Editing a minibinder against a nuclear pore complex subunit

The target was a Microscillaceae protein annotated as a nuclear pore complex subunit, possibly a single domain of it: MLDNIRIKATAKTPEVSFNYDKGELEIIGRSIPENSYQFYEQLLSWLDTYATAPKDKTTVVFKLEYFNTSSSMYILSILKKIEKIYNAGYATQVKWFYESEDEDMLQTGEDLRQVVKMPVEMIEIDENA

The starting design was a minibinder of 75 residues: SLEEEIQEIIDMAEQIVELGEVMLLLLEITVRRAKEKGREVTPKELKEFFEEAIKILEEAIKDLEKKIEEVAASN

Structure prediction before any mutation:
């Protein structure tokens, strides 16, 4: 059985919740890790294993306030692994959250959506609501 | 088993290839974005991008080298 991942957020790294039984994967917060390989390698490894027997539907949430260049390489790598699951015929839902005034995060999500085949839903966070 | 350990080495090497492919895709996005804004990506931007990409690949390669040494030492 694949163990779940639960990583608490820090000032420099996001909260991560990868739940195998529910097919629910979440990355929330800020991503400017001092060693991005050390932080993200465990997530990539988990996804490789998950992809051998994925749930019928996988829901992936990115709710990132900020991330650096090295993190963007890993975020796209995560998306490409989800794409493989989608291409194998399993349902996927990717939710890319962005704050209303964060034009850069919106544009980044749109750019990533253009290079993957599974649907990516852009979800606006309205802090004034 | 040795077969499982060899497969793990193969999987790690495949991850390195996948990271390289992702890096090229991000570069394509970066170039397209610059073109849409009527400019070209500068040499400084390319240098910074590839410096980060190389750091990531070097760490992954170090892990692969360690695994190969472990398997060789056990057999």
């Amino acid at each position: 059985m694949l163990d779940n991942i639960r990583i608490k957020a820090t000032a420099k790294t996001p909260e991560v919740s990868f739940n195998y039984d529910k097919g629910e994967l979440e990355i929330i917060g800020r991503s400017i890790p001092e060693n991005s390989y050390q932080f993200y390698e465990q997530l990539l490894s988990w996804l490789d294993t998950y992809a051998t027997a994925p749930k019928d539907k996988t829901t992936v949430v990115f709710k990132l306030e900020y991330f650096n260049t090295s993190s963007s390489m890993y975020i796209l790598s995560i998306l490409k692994k989800i794409e493989k699951i989608y291409n194998a015929g399993y349902a996927t839902q990717v939710k890319w959250f962005y704050e209303s005034e964060d034009e850069d995060m919106l544009q980044t999500g749109e750019d990533l959506r253009q290079v993957v085949k599974m649907p990516v839903e852009m979800i606006e966070i309205d802090e004034n609501a | 088993s040795l077969e499982e350990e060899i497969q793990e080495i193969i999987d790690m090497a495949e991850q390195i290839v996948e990271l390289g492919e992702v890096m090229l895709l991000l570069l394509e996005i970066t170039v397209r974005r610059a073109k849409e804004k009527g400019r070209e990506v500068t040499p400084k931007e390319l240098k910074e991008f590839f410096e980060e990409a190389i750091k990531i690949l070097e760490e992954a390669i170090k892990d692969l080298e360690k695994k190969i040494e472990e398997v060789a030492a056990s057999n």

The site was mostly helical. It ran from the target's Y37, across a nonpolar patch formed by M73, Y74 and L76, to D111, Q114 and V115, with the lysines K80, K81 and K84 nearby. Two binder helices lay against this surface.

Every structure and binding change described here was predicted by a computational model, and none was observed. Each candidate was made from the best design so far and compared with it, and its edits were carried forward only if it was favored. Edited residues always belong to the binder.

The first candidate was L25→F + R33→Q + D63→S. On the target, L25 had touched L76, K80 and V115, R33 had met Q107 and formed a salt bridge with D111, and D63 had hydrogen-bonded to Y37. The calculation strongly disfavored it. The phenylalanine reached only K80, the glutamine replaced the salt bridge with a hydrogen bond, and the serine touched Y37 without bonding. Any of these could have contributed.

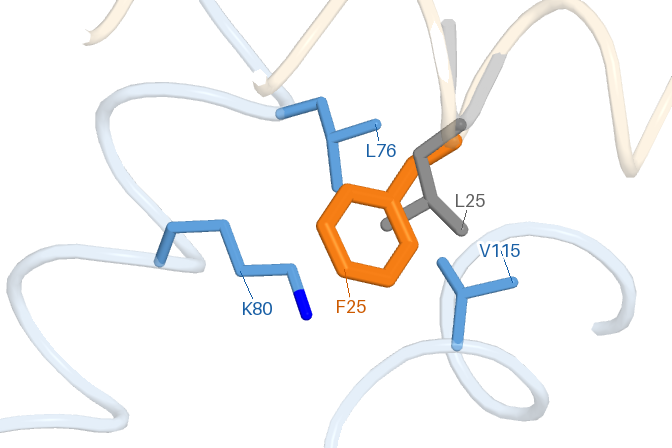
L25→F is shown with the old side chain in gray, the new one in orange, and the target's L76, K80 and V115 in blue. Each close-up shows one of several predicted models, with close polar atoms joined by dashes; the discussion ignores those that don't recur across predictions.

Next came E18→D + I29→V + E52→D. E18 had formed salt bridges with the target's K81 and K84, I29 had rested against its D111 and V115, and E52 against its T69. The predicted loss was large. Both aspartates only grazed the target, and the valine missed V115. Each edit preserved the chemistry while removing a carbon, which suggested that reach mattered.

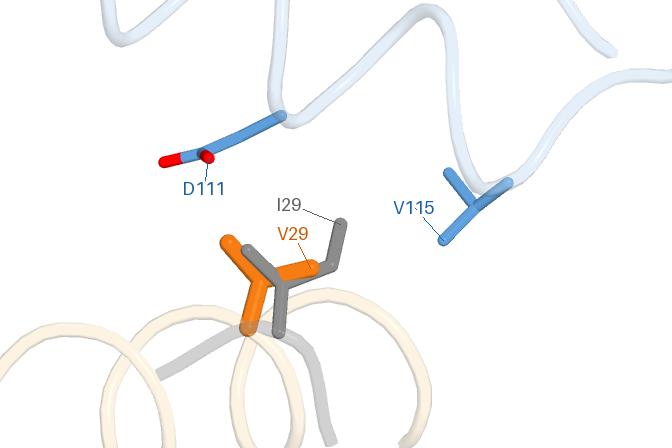
I29→V is shown beside the target's D111 and V115.

In R32→Y + E59→V + A60→I, the arginine had hydrogen-bonded to the target's Q114, and the other two had touched its Y37. This candidate was far less likely to bind, by the model. The new tyrosine found no steady partner. Both branched side chains met Y37, but the binder's Q15, L19 and D63 lost contacts, perhaps because added bulk shifted the helices.

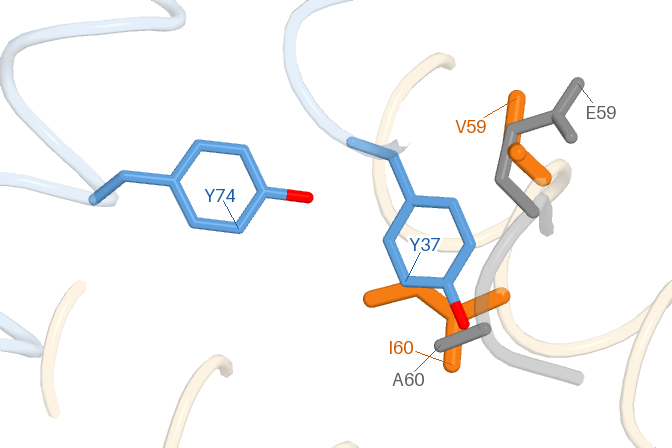
E59→V + A60→I appears with the target's Y37 and Y74.

L26→F + R33→K changed a leucine nestled against the target's S72, M73 and L76, and the arginine paired with its D111. Predicted binding was much weaker. The phenylalanine kept the same partners, and the lysine kept the salt bridge but missed the target's Q107. The binder's Q15 and A53 also lost contacts, possibly as the interface adjusted to the ring.

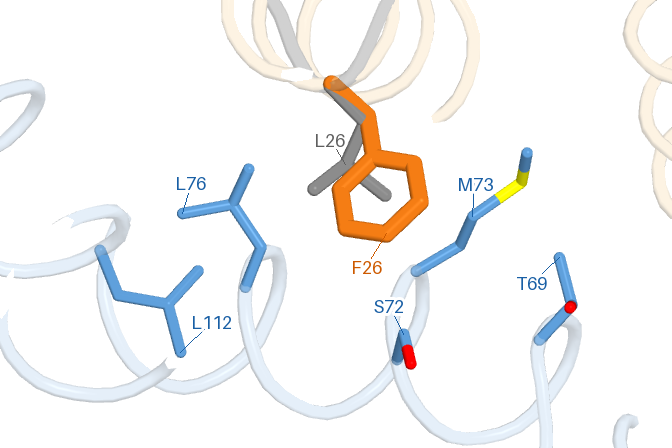
L26→F is drawn among target residues including S72, M73 and L76.

E18→D + L19→M altered the glutamate bridging the target's K81 and K84 and a leucine against its Y74. The calculation disfavored the pair. The aspartate held only K84, and the methionine hardly reached Y74, so either loosened contact could have been responsible.

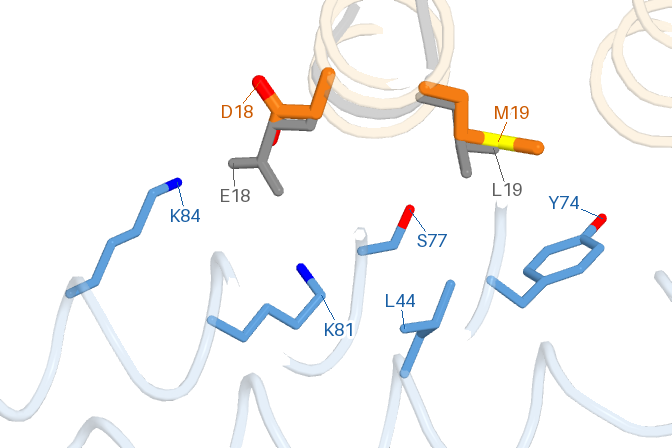
E18→D + L19→M is shown near the target's Y74, K81 and K84.

E18→Y + R32→M replaced that same bridging glutamate, along with the arginine bonded to the target's Q114. A large predicted loss followed. The tyrosine touched the target's K81 and bonded to the backbone of its S77, while the methionine had no lasting contact. The new hydrogen bond probably could not repay the missing salt bridges and Q114 bond.

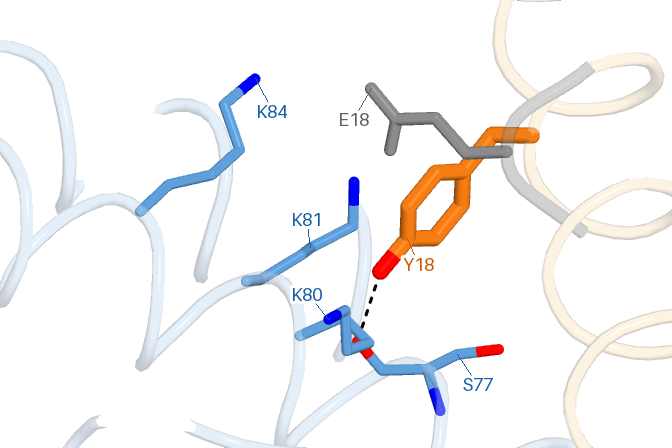
E18→Y appears with the target's S77, K80, K81 and K84.

In R32→K + I56→V, the arginine had bonded to the target's Q114, and the isoleucine had sat against its S70, M73 and Y74. The calculation favored this candidate, which became the best design so far. Both new residues kept their partners, while the binder's L25 lost the target's K80 and its F49 lost M73. The contacts did not explain the gain.

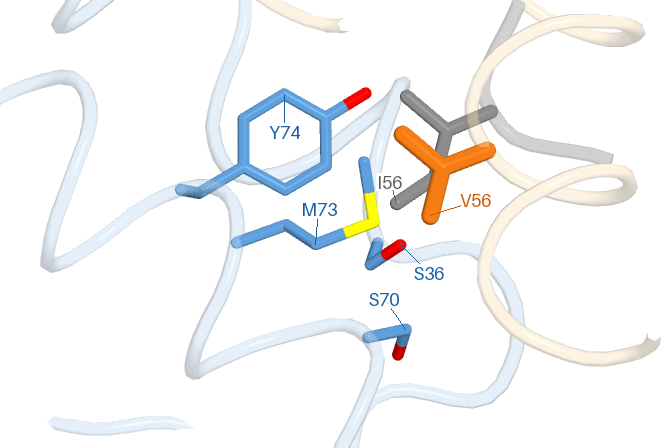
I56→V is shown with the target's S36, S70, M73 and Y74.

On that background came L26→R + E59→L + A60→V. L26 had contacted the target's S72, M73 and L76, and the others its Y37. Predicted binding fell sharply. The arginine bonded to S72 but left M73, the new leucine only brushed the target, and the valine stayed on Y37. A charge in the nonpolar patch was one plausible cost, as were hydrogen bonds lost by the binder's Q15 and D63.

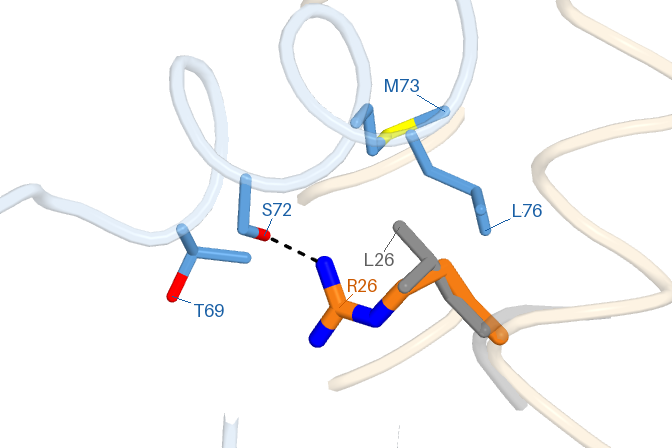
L26→R is drawn beside the target's T69, S72, M73 and L76.

Q15→L + L25→F changed a glutamine that touched the target's L44 and bonded to its K81, and a leucine against its L76 and V115. The pair was strongly disfavored by the calculation. L15 met the target's Y37, E41 and L44 but could not bond to K81. F25 again touched only the target's K80, suggesting that a ring fitted poorly between L76 and V115.

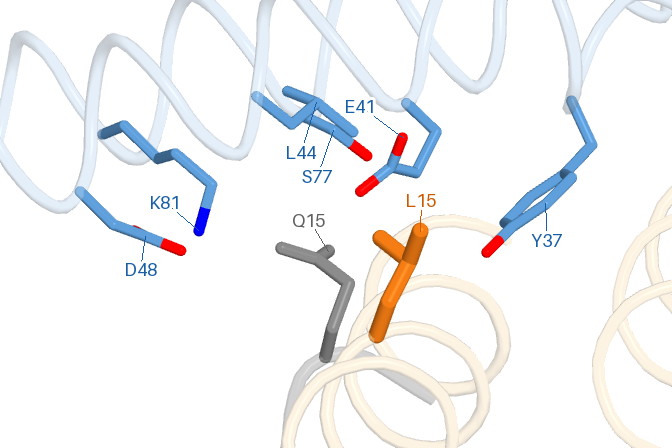
Q15→L appears among target residues including Y37, E41, L44 and K81.

In M23→Q + L25→I + D63→E, the old residues had met the target at M73, at L76 and V115, and at Y37, respectively. The result was a predicted gain, and all three edits joined the best design so far. Those partners remained, although E63 lacked the hydrogen bond to Y37. The binder's F49 regained M73, and its E59 shifted toward the target's N35. A subtly better fit was possible, but no single edit could be credited.

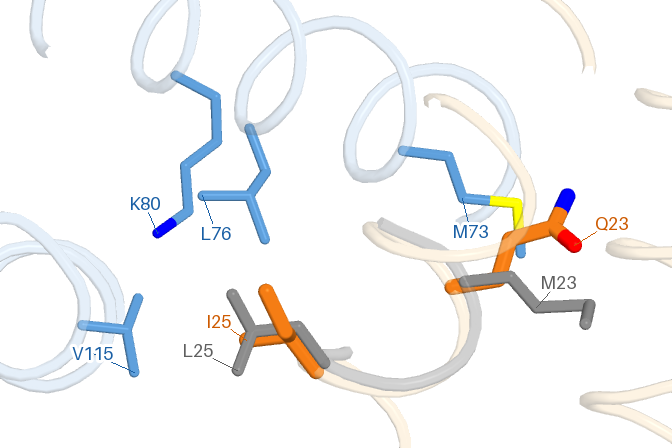
M23→Q + L25→I is shown with the target's M73, L76, K80 and V115.

Q15→M + L19→M + F49→M followed. Q15 had engaged the target's L44 and K81, L19 its Y74, and F49 its M73. Predicted binding was weaker. M15 touched the target's E41 and L44 without the K81 bond, M19 kept Y74, and M49 had no steady partner. Flexible methionines seemed poor substitutes for a bonding amide or a broad ring.

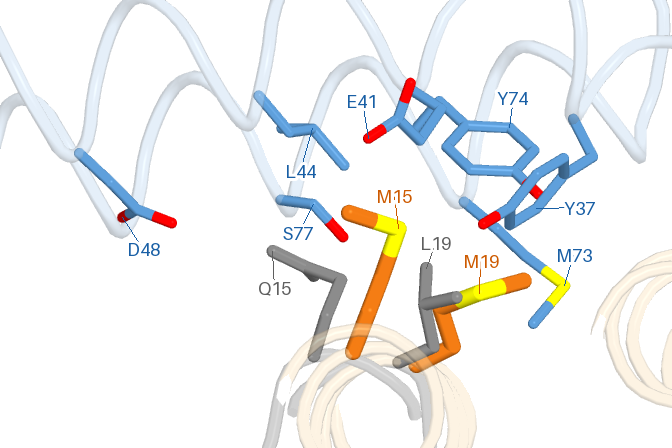
Q15→M + L19→M is drawn near the target's E41, L44 and Y74.

L26→F + K32→H replaced the leucine on the target's S72, M73 and L76 and the lysine bonded to its Q114. By the model, this candidate was less likely to bind. The ring additionally reached the target's L112, but the histidine scarcely met Q114. As with the earlier F26, the binder's Q15 and A53 lost contacts, hinting that bulk here disturbed the wider fit.

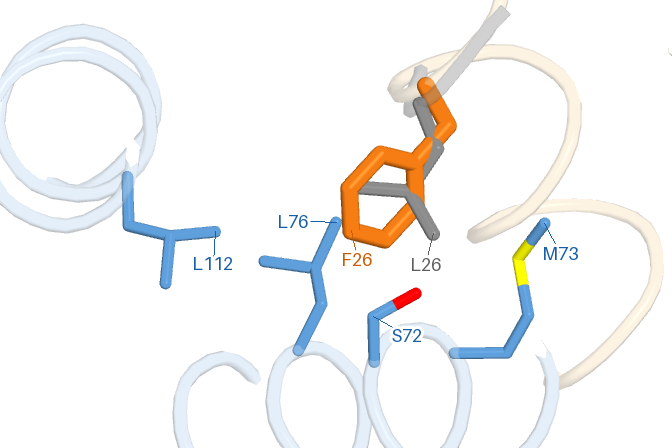
L26→F appears with the target's S72, M73, L76 and L112.

In E18→H + A53→N + A60→G, the glutamate had paired with the target's K81 and K84, and the alanines had touched its M73 and Y37. The predicted loss was large. The histidine bonded to the target's S77 instead, the asparagine stayed on M73, and the glycine nearly lost Y37. The missing salt bridges were again a likely contributor.

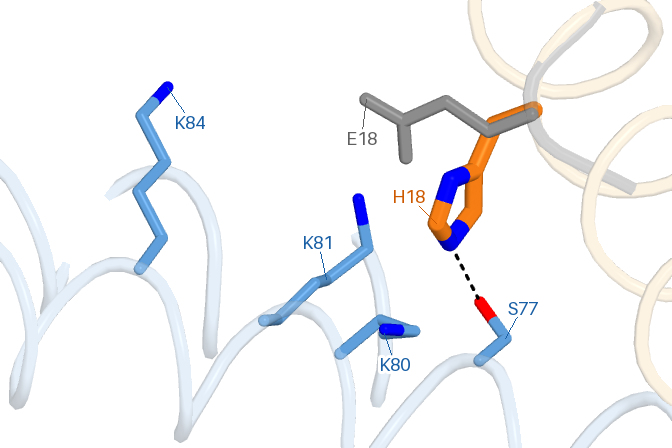
E18→H is shown beside the target's S77, K80, K81 and K84.

Then came Q15→R + I25→V + E59→W. Q15 had met the target's L44 and K81, I25 its L76 and V115, and E59 its N35, S36 and Y37 backbone. Predicted binding was about the same, so the edits were not kept. The arginine formed salt bridges with the target's E41 and D48, the valine kept its partners, and the tryptophan lay against N35 and Y37. New interactions may have balanced those given up.

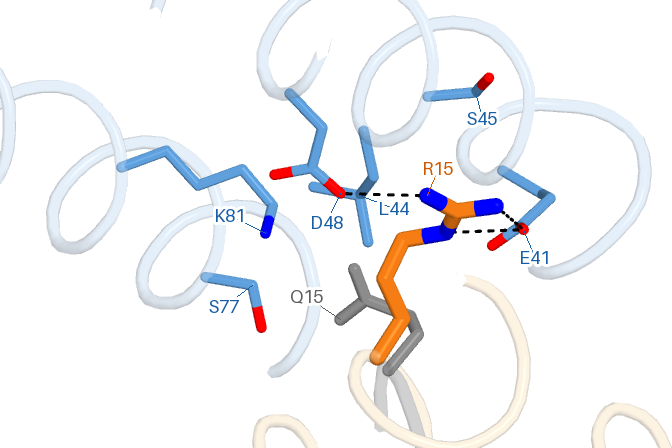
Q15→R is drawn among target residues including E41, L44, D48 and K81.

D11→N + Q15→N changed an aspartate with no consistent target contact and the glutamine on the target's L44 and K81. The calculation showed no real preference, and the best design so far stood. N15 kept both partners and added a bond to the target's D48, while the binder's E59 lost contacts. The shorter amide apparently did much the same job.

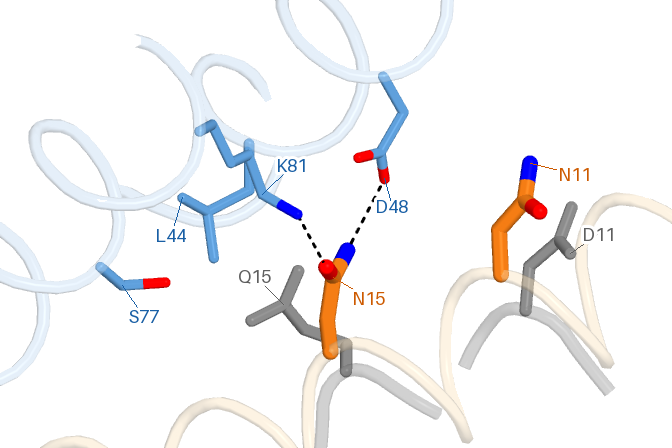
D11→N + Q15→N appears with the target's L44, D48, S77 and K81.

In L26→G + E52→D, the leucine had covered the target's S72, M73 and L76, and the glutamate had touched its T69 and bonded to its S70. The calculation disfavored this candidate. The glycine only skimmed L76, and the aspartate kept T69 alone. Removing the leucine probably left a gap, and glycine also tends to destabilize helices.

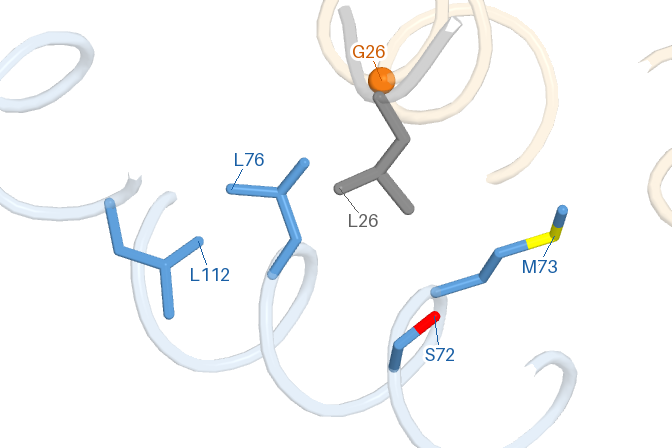
L26→G is shown with the target's S72, M73, L76 and L112.

I29→N + F49→Y + A53→W altered the isoleucine against the target's D111 and V115 and two residues on its M73. Predicted binding was far weaker. The tyrosine kept M73 and added the target's T69, but the asparagine and tryptophan made only glancing contact. Lost nonpolar surface at 29 and excess bulk at 53 were both plausible causes.

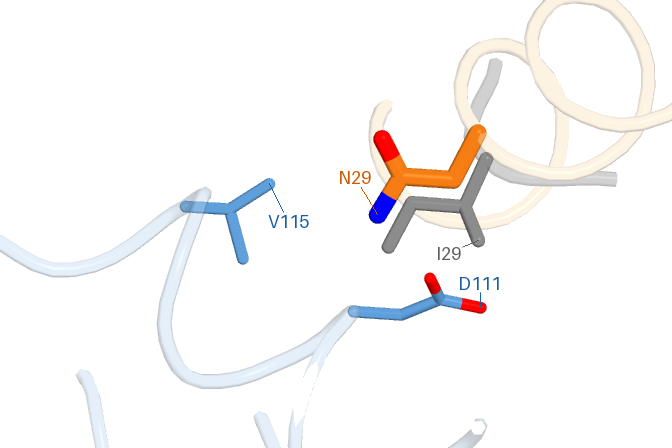
I29→N is drawn beside the target's D111 and V115.

Q23→M + L26→R changed the glutamine on the target's M73 and the leucine on its S72, M73 and L76. The outcome was a predicted loss. The restored methionine hardly touched M73, and the arginine kept only a hydrogen bond to S72. Once more, a polar bond seemed a poor exchange for the leucine's close fit.

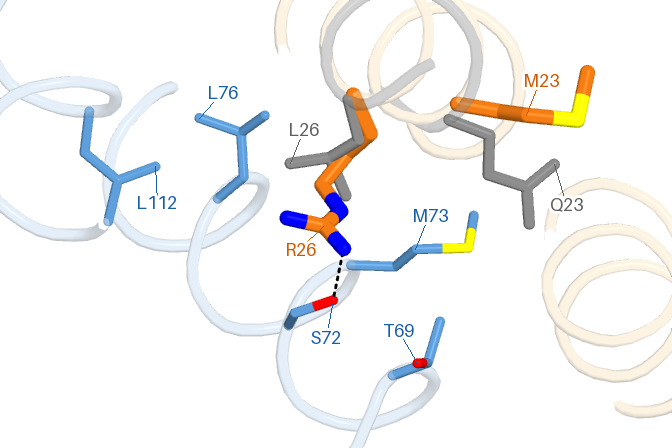
Q23→M + L26→R appears near the target's S72, M73 and L76.

In I25→M + K32→P + A53→S, the old residues had met the target at L76 and V115, at Q114, and at M73, respectively. The model made this candidate less likely to bind. The methionine traded V115 for the target's K80, the proline lost Q114, and the serine only grazed M73. Proline may also have distorted the binder's first helix.

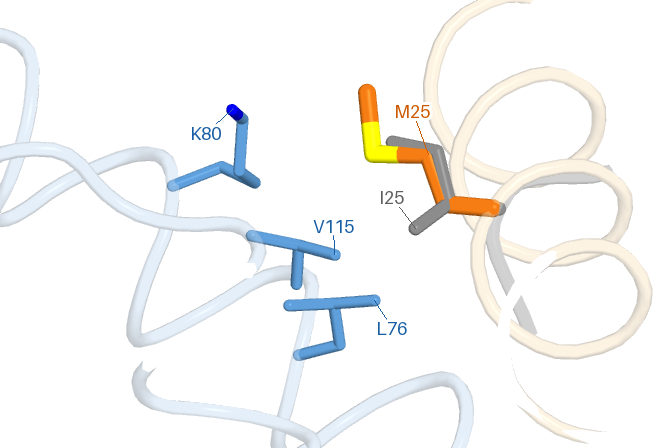
I25→M is shown with the target's L76, K80 and V115.

The best design overall therefore carried M23→Q + L25→I + R32→K + I56→V + D63→E. The calculation favored it over the start, and its interface was predicted with confidence. Its sequence was: SLEEEIQEIIDMAEQIVELGEVQLILLEITVKRAKEKGREVTPKELKEFFEEAIKVLEEAIKELEKKIEEVAASN

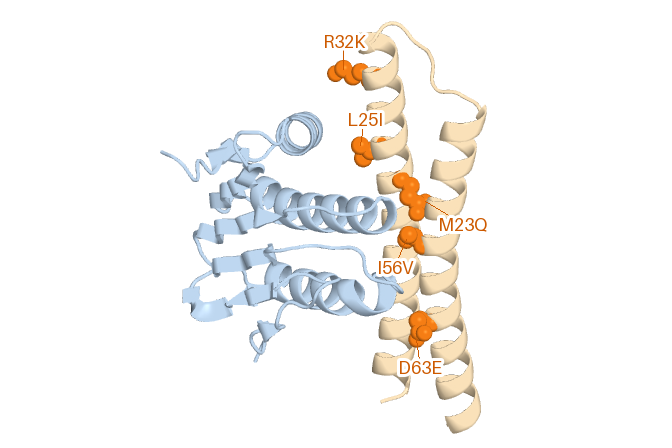
The whole final complex is shown with the target in pale blue, the binder in pale orange, and the side chains that differ from the start as orange spheres.

What did this target want from a binder? Since edits always came in groups, the answer for each position is an inference. The predictions favored a center of medium-sized aliphatic side chains. The binder's L19, V22, L26 and V56 covered the target's M73, Y74 and L76, helped by its own F49 and small A53, while its I25 and I29 reached the target's V115. Glutamine was accepted beside M73 at binder position 23.

Around that center, the predictions favored polar side chains long enough to reach their partners: glutamate at 18 for the target's K81 and K84, lysine or arginine at 32 for its Q114, arginine at 33 for its D111, and glutamate at 52 for its T69 and S70. The binder's E59, A60 and E63 held the region around the target's Y37. Position 15 accepted glutamine, asparagine or arginine, each of which found a polar partner.

The predictions went against candidates that shortened or neutralized the binder's E18, made position 15 nonpolar, put phenylalanine or methionine at 25, or placed a ring, a charge or glycine at 26. The same held for a shorter or polar residue at 29, loss of the hydrogen bond from 32, and every replacement tried for the alanines at 53 and 60. Overall, they favored modest edits that kept both the nonpolar center and the flanking salt bridges in place.